# A nanobody against a viral HhH-GPD domain-containing protein

Our target is an HhH-GPD domain-containing protein from a viral metagenome.

Target sequence, possibly one domain of the protein: MTDTIICISKDYINADDLVGLQEYFADLQESEFSSEPSWDYIFQKVYLHACLKKRATTAEWLIETVFPKLGAIQQIALRQIFSYGKHLLNHTNI

Starting nanobody, numbered sequentially along the chain: QVQLVESGGGLVQVGGSLRLSCVVSGSLRHLDILGWYRQAPGKRREMVADIRRFGITDYAGSVKGRFTISRDNAKKTSYLQMNNVKPEDTGVYYCRLSNYGDYWGQGTQVTVSS

Predicted structure:
């Protein structure tokens, strides 16, 4: 479940389809799961992938809209990835 | 309510071809991962092919070069083109949809005759 959500989310990011990703996350929020996905891990992988692919608007949406819906302990654990994500967005590989 | 309906199964001679179809009905915004699985008598259900919404495909090694998965997003349909079929391709073929959960069809029998 967790890995499938990450895979599908990365597909939308690779296609630069923010609207599609937003609709997918809305569907996830309405879903019932037999076991709760690891939402902090999902956020980390999806956000860093958006940064790696230079999807600045998508990365910003994830921080502003998806991150605040995580629990407080999860938010504290994840805040340190934002400086790394910003580095990925702005860094050239040349 | 999501339903998957397979069609196109039946009897096919060794070396022949068959095309399976799967129509997805119900209220879904996206069909993210469409796939085909099969189960031979006495064996576990195995993956045959997957196709993701943006066109990436994956195949079991035993069917590479013989089978082609495709999709028509407007018709909410996936297709499995089976060419150069072999006796080991005999089994029940199941359509699969993977979004935020897994959905399965009832299956369609494919029998490869000598």
């Amino acid at each position: 479940m967790t890995d499938t959500i990450i895979c599908i989310s990365k597909d939308y990011i690779n296609a630069d389809d923010l609207v599609g990703l937003q609709e997918y996350f809305a569907d996830l929020q309405e879903s019932e799961f037999s076991s709760e996905p690891s939402w902090d891990y999902i956020f980390q992988k999806v956000y860093l992938h958006a940064c790696l692919k230079k999807r600045a608007t998508t990365a910003e949406w994830l921080i502003e809209t998806v991150f605040p819906k995580l629990g407080a302990i999860q938010q504290i654990a994840l805040r340190q990835i934002f400086s790394y994500g910003k580095h990925l967005l702005n860094h050239t590989n040349i | 309510q999501v339903q998957l309906v397979e069609s196109g199964g039946g009897l096919v001679q060794v070396g022949g071809s068959l095309r399976l179809s799967c129509v997805v009905s119900g209220s879904l915004r996206h069909l993210d991962i469409l796939g085909w699985y099969r189960q031979a008598p006495g064996k576990r259900r195995e993956m045959v092919a997957d196709i993701r919404r943006f066109g990436i495909t994956d195949y079991a090694g035993s069917v590479k070069g013989r089978f082609t998965i495709s999709r028509d997003n407007a018709k909410k349909t996936s297709y499995l083109q089976m060419n150069n079929v072999k006796p080991e391709d005999t089994g029940v073929y199941y359509c699969r949809l993977s979004n935020y959960g897994d959905y399965w069809g009832q299956g369609t029998q494919v029998t490869v005759s000598s």

Nothing here is measured in a lab: every structure is computed, and every effect is judged from a prediction of the interface.

## The CDR2 and CDR3 loops

We begin in the nanobody's CDR2 with Arg52Phe, a mutant that ranks lower than its parent, the starting design. The arginine lies against the target's Cys7 and forms a salt bridge with Asp11. With phenylalanine, the prediction no longer settles on a reliable binding arrangement. A neutral ring cannot pair with a carboxylate, so the missing charge is a likely cause. We keep Arg52.

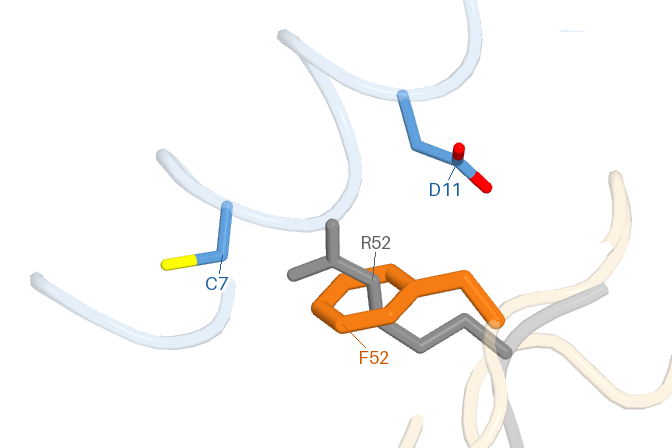
Arg52Phe beside target Cys7 and Asp11, with the old side chain in gray, the new one in orange and the target's residues in blue. Dashes in these pictures mark polar contacts in a single prediction; the text counts only contacts that most of the models share.

Over in CDR3, Tyr100Gly is predicted to bind better. The tyrosine rests on the target's Asp27, Leu28 and Ser31, whereas glycine only grazes Met1, Thr4, Ile5, Ile8, Tyr24 and Phe33. But look at the binder's CDR1: its Leu28 now leans on target Asp27, Arg29 adds a backbone hydrogen bond to that same aspartate, and Asp32 reaches target Tyr24. Removing the ring may let the loops sit more closely against the helix. This mutant becomes the parent.

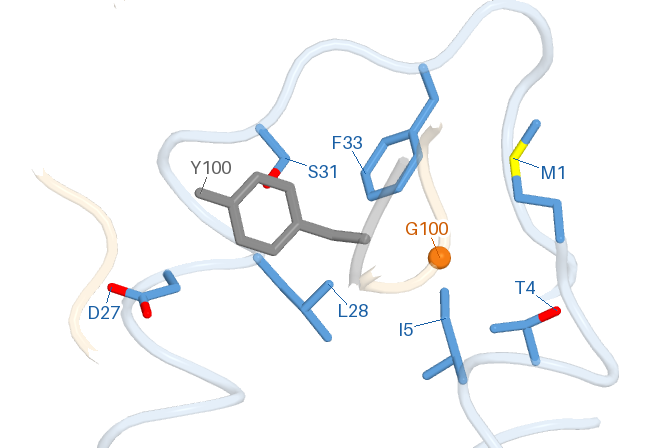
Tyr100Gly with target Met1, Thr4, Ile5, Asp27, Leu28, Ser31 and Phe33.

Further along CDR3, Tyr103Leu is predicted to be tolerated. The tyrosine only brushes target Ser31, and leucine makes no lasting contact. The binder's Asp32 gains packing on target Tyr12, while the two new CDR1 contacts with Asp27 drop away. Position 103 seems peripheral, and with no clear gain, the parent stays.

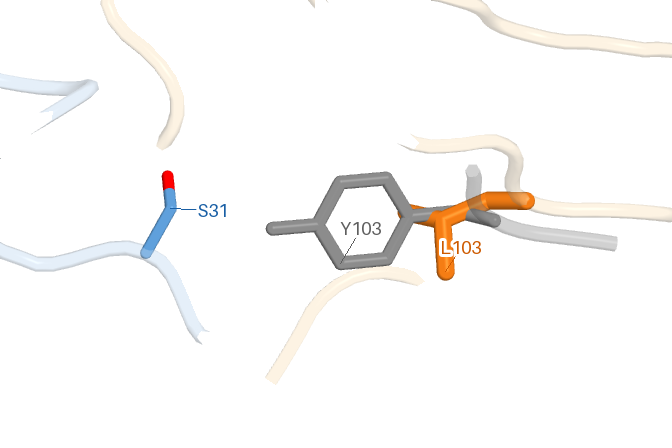
Tyr103Leu near target Ser31.

## CDR1 and the edge of CDR3

Now take Asp32Lys in CDR1. Computed binding goes down sharply. The aspartate fits against the target's Ile8 and Tyr24 and hydrogen-bonds to Tyr12; with lysine, no dependable model of the complex emerges. You might expect a positive charge to suit such an acidic target, but this residue's immediate partners are hydrophobic and aromatic. A long, charged side chain probably fits poorly among them, so Asp32 remains.

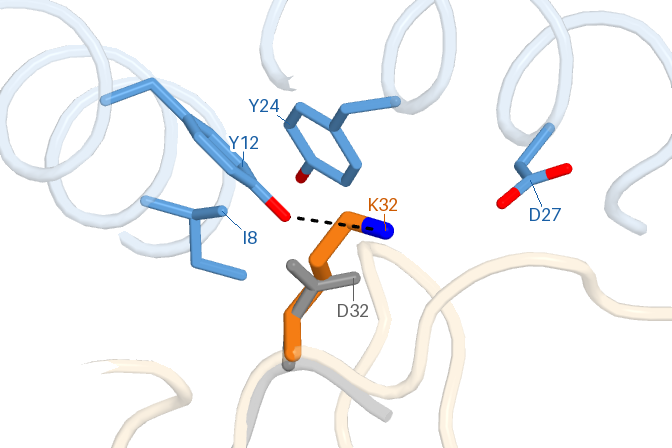
Asp32Lys among target Ile8, Tyr12, Tyr24 and Asp27.

Back at the edge of CDR3, Tyr103Lys ranks about level with the parent. The faint touch on target Ser31 disappears, lysine finds no steady partner, and the binder's Asp32 again picks up packing on target Tyr12. Aromatic, aliphatic and charged side chains all fare alike here, as we would expect of a position mostly facing solvent. We leave the tyrosine.

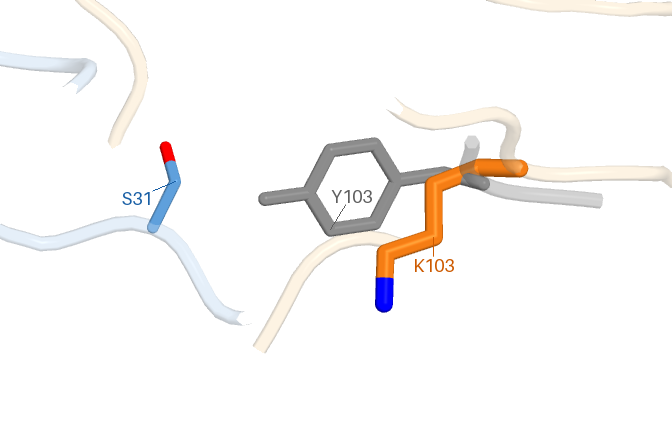
Tyr103Lys near target Ser31.

In CDR1, His30Phe is predicted to destabilize the complex. Histidine hydrogen-bonds to the target's Glu23. Phenylalanine can lie against that glutamate but has no polar group to offer it, which may account for the decline. The substitution is dropped.

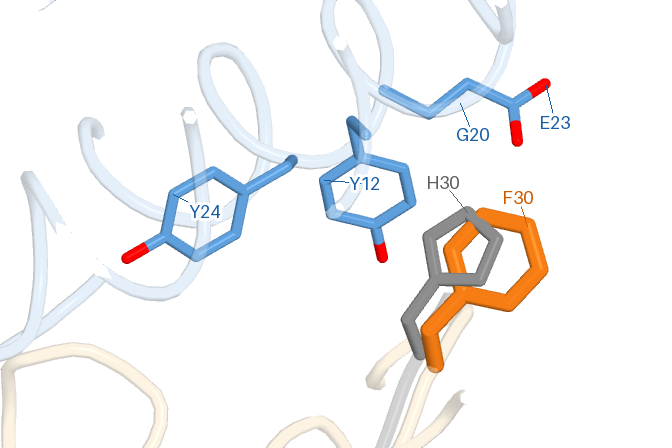
His30Phe with target Tyr12, Gly20, Glu23 and Tyr24.

What about a ring with a hydroxyl? His30Tyr also ranks lower. Like histidine, tyrosine hydrogen-bonds to target Glu23, and it packs there too. So the hydrogen bond alone is not enough, and the contacts do not explain the loss. Perhaps histidine's smaller ring simply fits better. His30 stays.

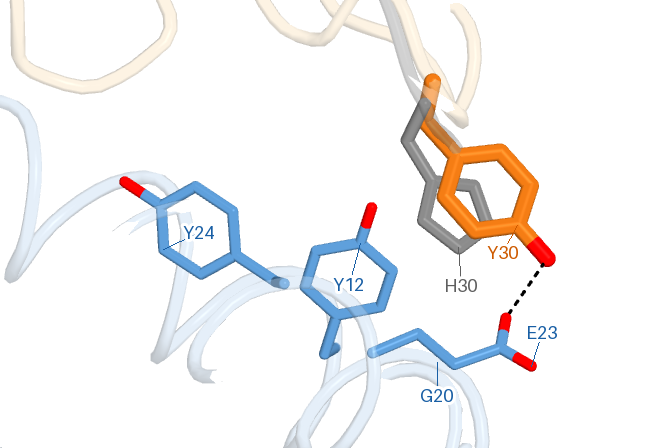
His30Tyr with target Tyr12, Gly20, Glu23 and Tyr24.

## Around the target's Tyr12 and Tyr24

Returning to CDR2, we find that Arg53Tyr is predicted to bind worse. Arginine lies on the target's Tyr12 and forms a salt bridge with Asp17, in a target loop. Tyrosine retains only the packing. CDR1 gains contacts, with Arg29 pairing with target Glu30 and His30 packing and hydrogen-bonding on Tyr12, yet these do not compensate. A flexible, positive side chain may suit this acidic neighborhood better, and we keep Arg53.

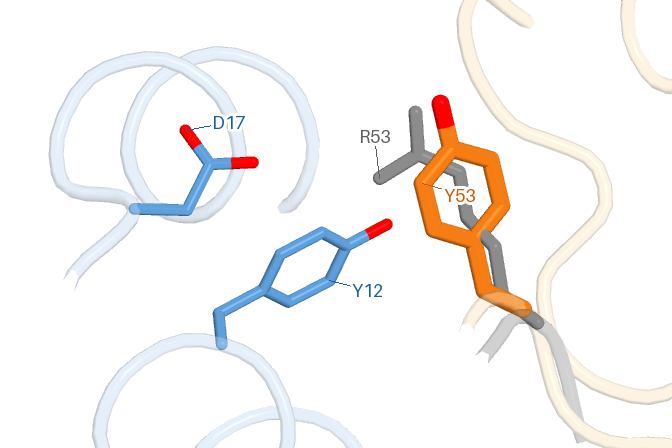
Arg53Tyr beside target Tyr12 and Asp17.

With Asn99Met in CDR3, computed binding is essentially unchanged. Both residues make a backbone hydrogen bond to the target's Tyr24, and methionine adds packing on Tyr24 and Asp27. The extra contact brings no evident benefit, so the parent is unchanged.

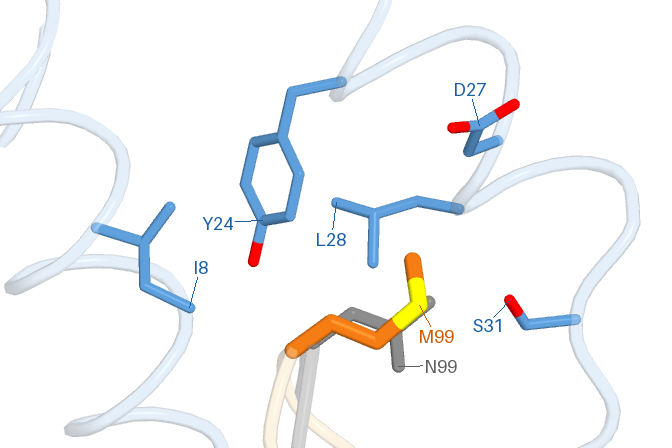
Asn99Met with target Ile8, Tyr24, Asp27, Leu28 and Ser31.

Next is Phe54Tyr in CDR2, which is predicted to be tolerated. Either ring covers the target's Asp11, Tyr12 and Ala15. The new hydroxyl hydrogen-bonds to target Asp17, while the binder's Arg53 loses its salt bridge to that residue. It looks like an even trade of partners, and we stay with phenylalanine.

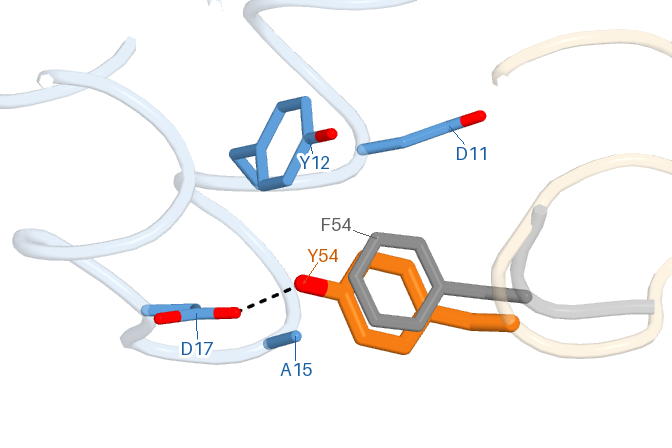
Phe54Tyr against target Asp11, Tyr12, Ala15 and Asp17.

The CDR1 substitution His30Arg is predicted to be damaging. Arginine replaces the hydrogen bond to target Glu23 with a salt bridge and also packs on Tyr12, while the binder's Arg53 lets go of target Asp17. On paper, the new charge pair is attractive. But phenylalanine, tyrosine and arginine are all larger than histidine, and all rank below it, which suggests that size and shape matter here. We retain His30.

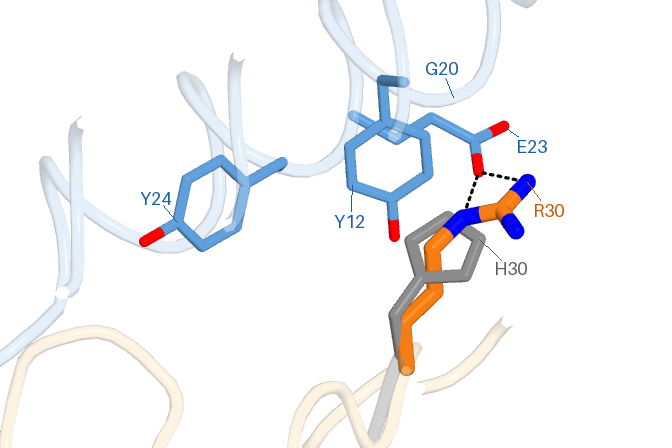
His30Arg with target Tyr12, Gly20, Glu23 and Tyr24.

In CDR3, Asn99Gln ranks higher. Glutamine preserves the backbone hydrogen bond to target Tyr24 and carries the same amide one carbon further out. The only added contact is the binder's Asp32 packing on target Tyr12. We also see that contact in both position 103 mutants, with no benefit, so the contacts leave this gain largely unexplained. Gln99 joins Gly100 in the new parent.

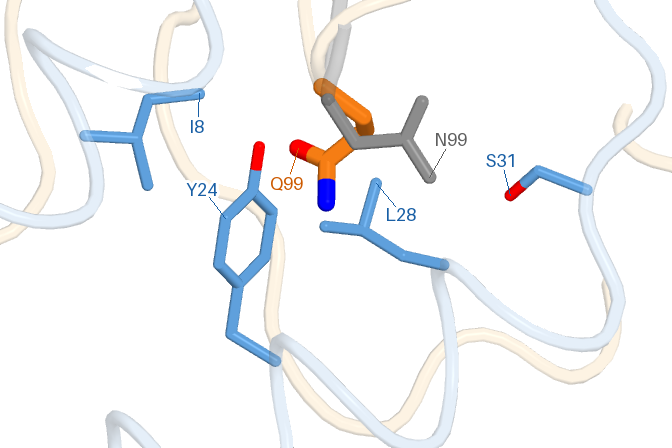
Asn99Gln with target Ile8, Tyr24, Leu28 and Ser31.

With Phe54Arg in CDR2, computed binding goes down. Where phenylalanine spans the target's Asp11, Tyr12 and Ala15, arginine touches only Ala15 and forms no salt bridge. The binder's Arg52 also shifts its packing from target Cys7 to Asp11. Since tyrosine is tolerated at position 54, the broad aromatic face is probably what counts. Phe54 stays.

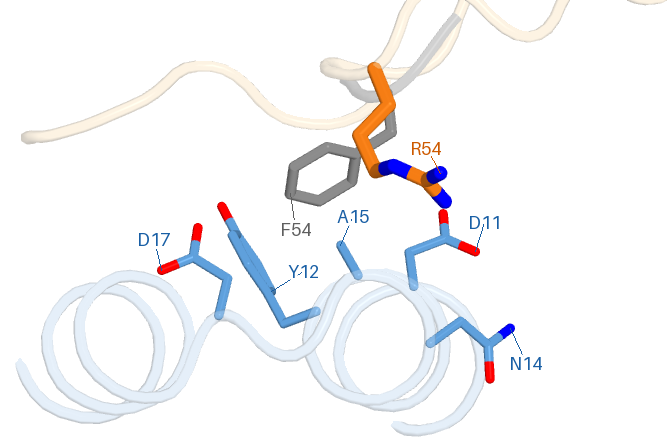
Phe54Arg with target Asp11, Tyr12, Asn14, Ala15 and Asp17.

## CDR3 and CDR1 along the target's helices

Gly100Leu, in CDR3, is predicted to bind far worse. In place of glycine's glancing contacts, leucine presses on the target's Tyr24, Asp27 and Leu28. The binder's Arg52 gains packing on target Asp11, but CDR1 suffers: its Leu28 leaves target Asp27, Arg29 loses its backbone hydrogen bond there, and His30 stops packing on Glu23. This echoes what we see with tyrosine at position 100. Bulk here seems to hold CDR1 away from the helix, so we keep glycine.

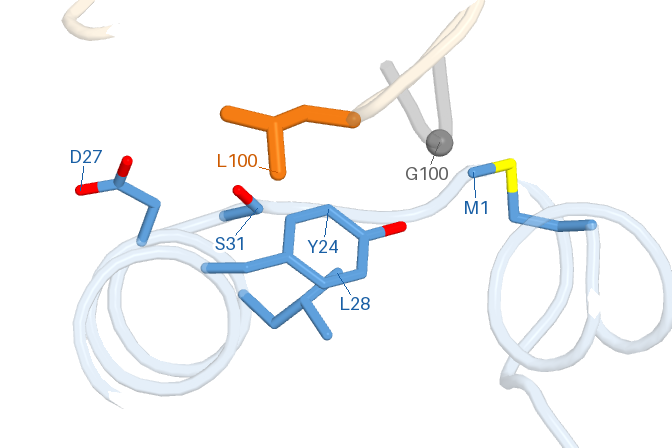
Gly100Leu, with the old binder laid onto the new pose, beside target Met1, Tyr24, Asp27, Leu28 and Ser31.

One residue earlier, Gln99Leu ranks lower. The backbone hydrogen bond to target Tyr24 survives, and leucine adds packing on the target's Tyr24 and Leu28, while the binder's Asp32 loses its packing on Tyr12. As with methionine, more hydrophobic contact does not help. A long, polar side chain may fit this site best, and Gln99 remains.

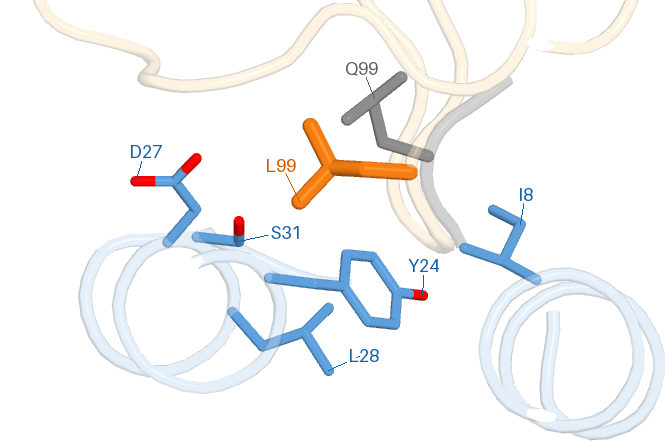
Gln99Leu with target Ile8, Tyr24, Asp27, Leu28 and Ser31.

We revisit His30Phe, now on the parent carrying Gln99, and it is predicted to destabilize the complex severely. Histidine both packs on and hydrogen-bonds to target Glu23; phenylalanine merely skims Glu23 and Tyr12. The neighbors loosen as well, with the binder's Leu28 and Arg29 losing their packing on target Asp27, and Arg29 its backbone hydrogen bond. Histidine may help seat this whole stretch of CDR1, and we keep it.

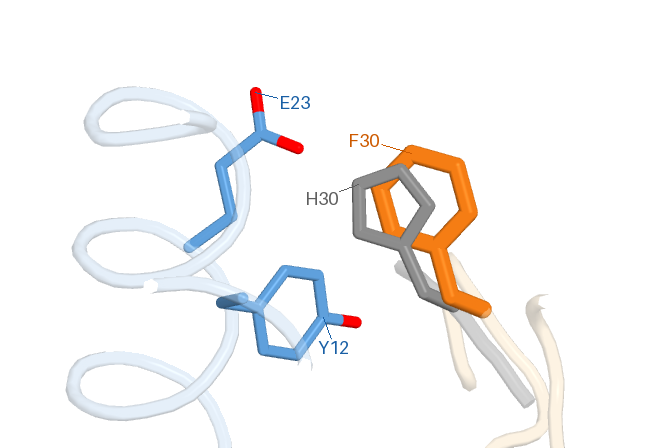
His30Phe near target Tyr12 and Glu23.

Also in CDR1, Asp32Asn is predicted to be advantageous. Asparagine keeps the packing on target Ile8 and Tyr12 and the hydrogen bond to Tyr12, though it gives up the contact with Tyr24. The shape is nearly the same, but the charge is gone. A neutral amide is plausibly easier to bury against an acidic target, a reading that also fits the poor result with the longer, charged lysine. We carry Asn32 forward.

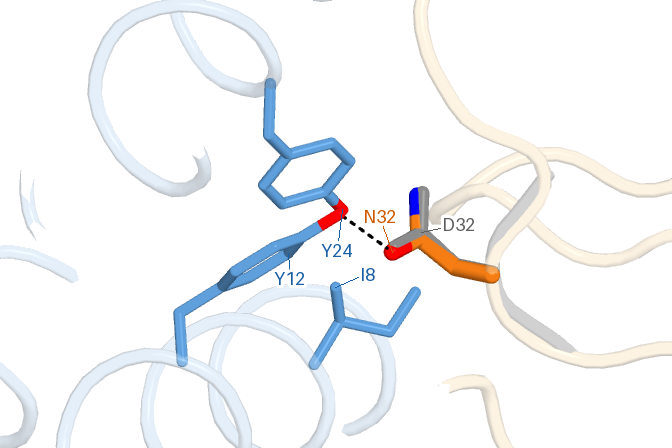
Asp32Asn among target Ile8, Tyr12 and Tyr24.

## What this target wants from a binder

The best design overall combines Tyr100Gly, Asn99Gln and Asp32Asn. It ranks far higher than the starting nanobody, and its interface is predicted with confidence.

Final sequence: QVQLVESGGGLVQVGGSLRLSCVVSGSLRHLNILGWYRQAPGKRREMVADIRRFGITDYAGSVKGRFTISRDNAKKTSYLQMNNVKPEDTGVYYCRLSQGGDYWGQGTQVTVSS

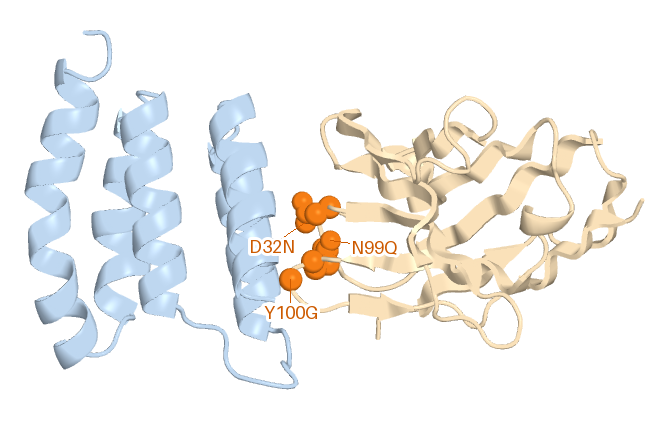
The whole final complex, with the target in pale blue, the binder in pale orange and the side chains that differ from the start as orange spheres.

So what do the predictions favor? In CDR1, they favor histidine at position 30, facing target Glu23, and a small, neutral hydrogen-bonding residue at 32, against target Ile8 and Tyr12. The binder's Leu28 and Arg29 hold target Asp27, and Ile33 rests on Ile8, although no substitution tests those three.

In CDR2, they favor arginine at 52 to pair with target Asp11, arginine at 53 over Tyr12, and an aromatic ring at 54 across Asp11, Tyr12 and Ala15. In CDR3, they favor glutamine at 99, with its backbone hydrogen bond to target Tyr24, and glycine at 100. Position 103 accepts each residue tried.

The predictions argue against bulk at 100, larger residues at 30, leucine at 99 and aromatic replacements for the CDR2 arginines. They also caution against adding positive charge just because the target is acidic: at positions 30, 32 and 54, it lowers computed binding.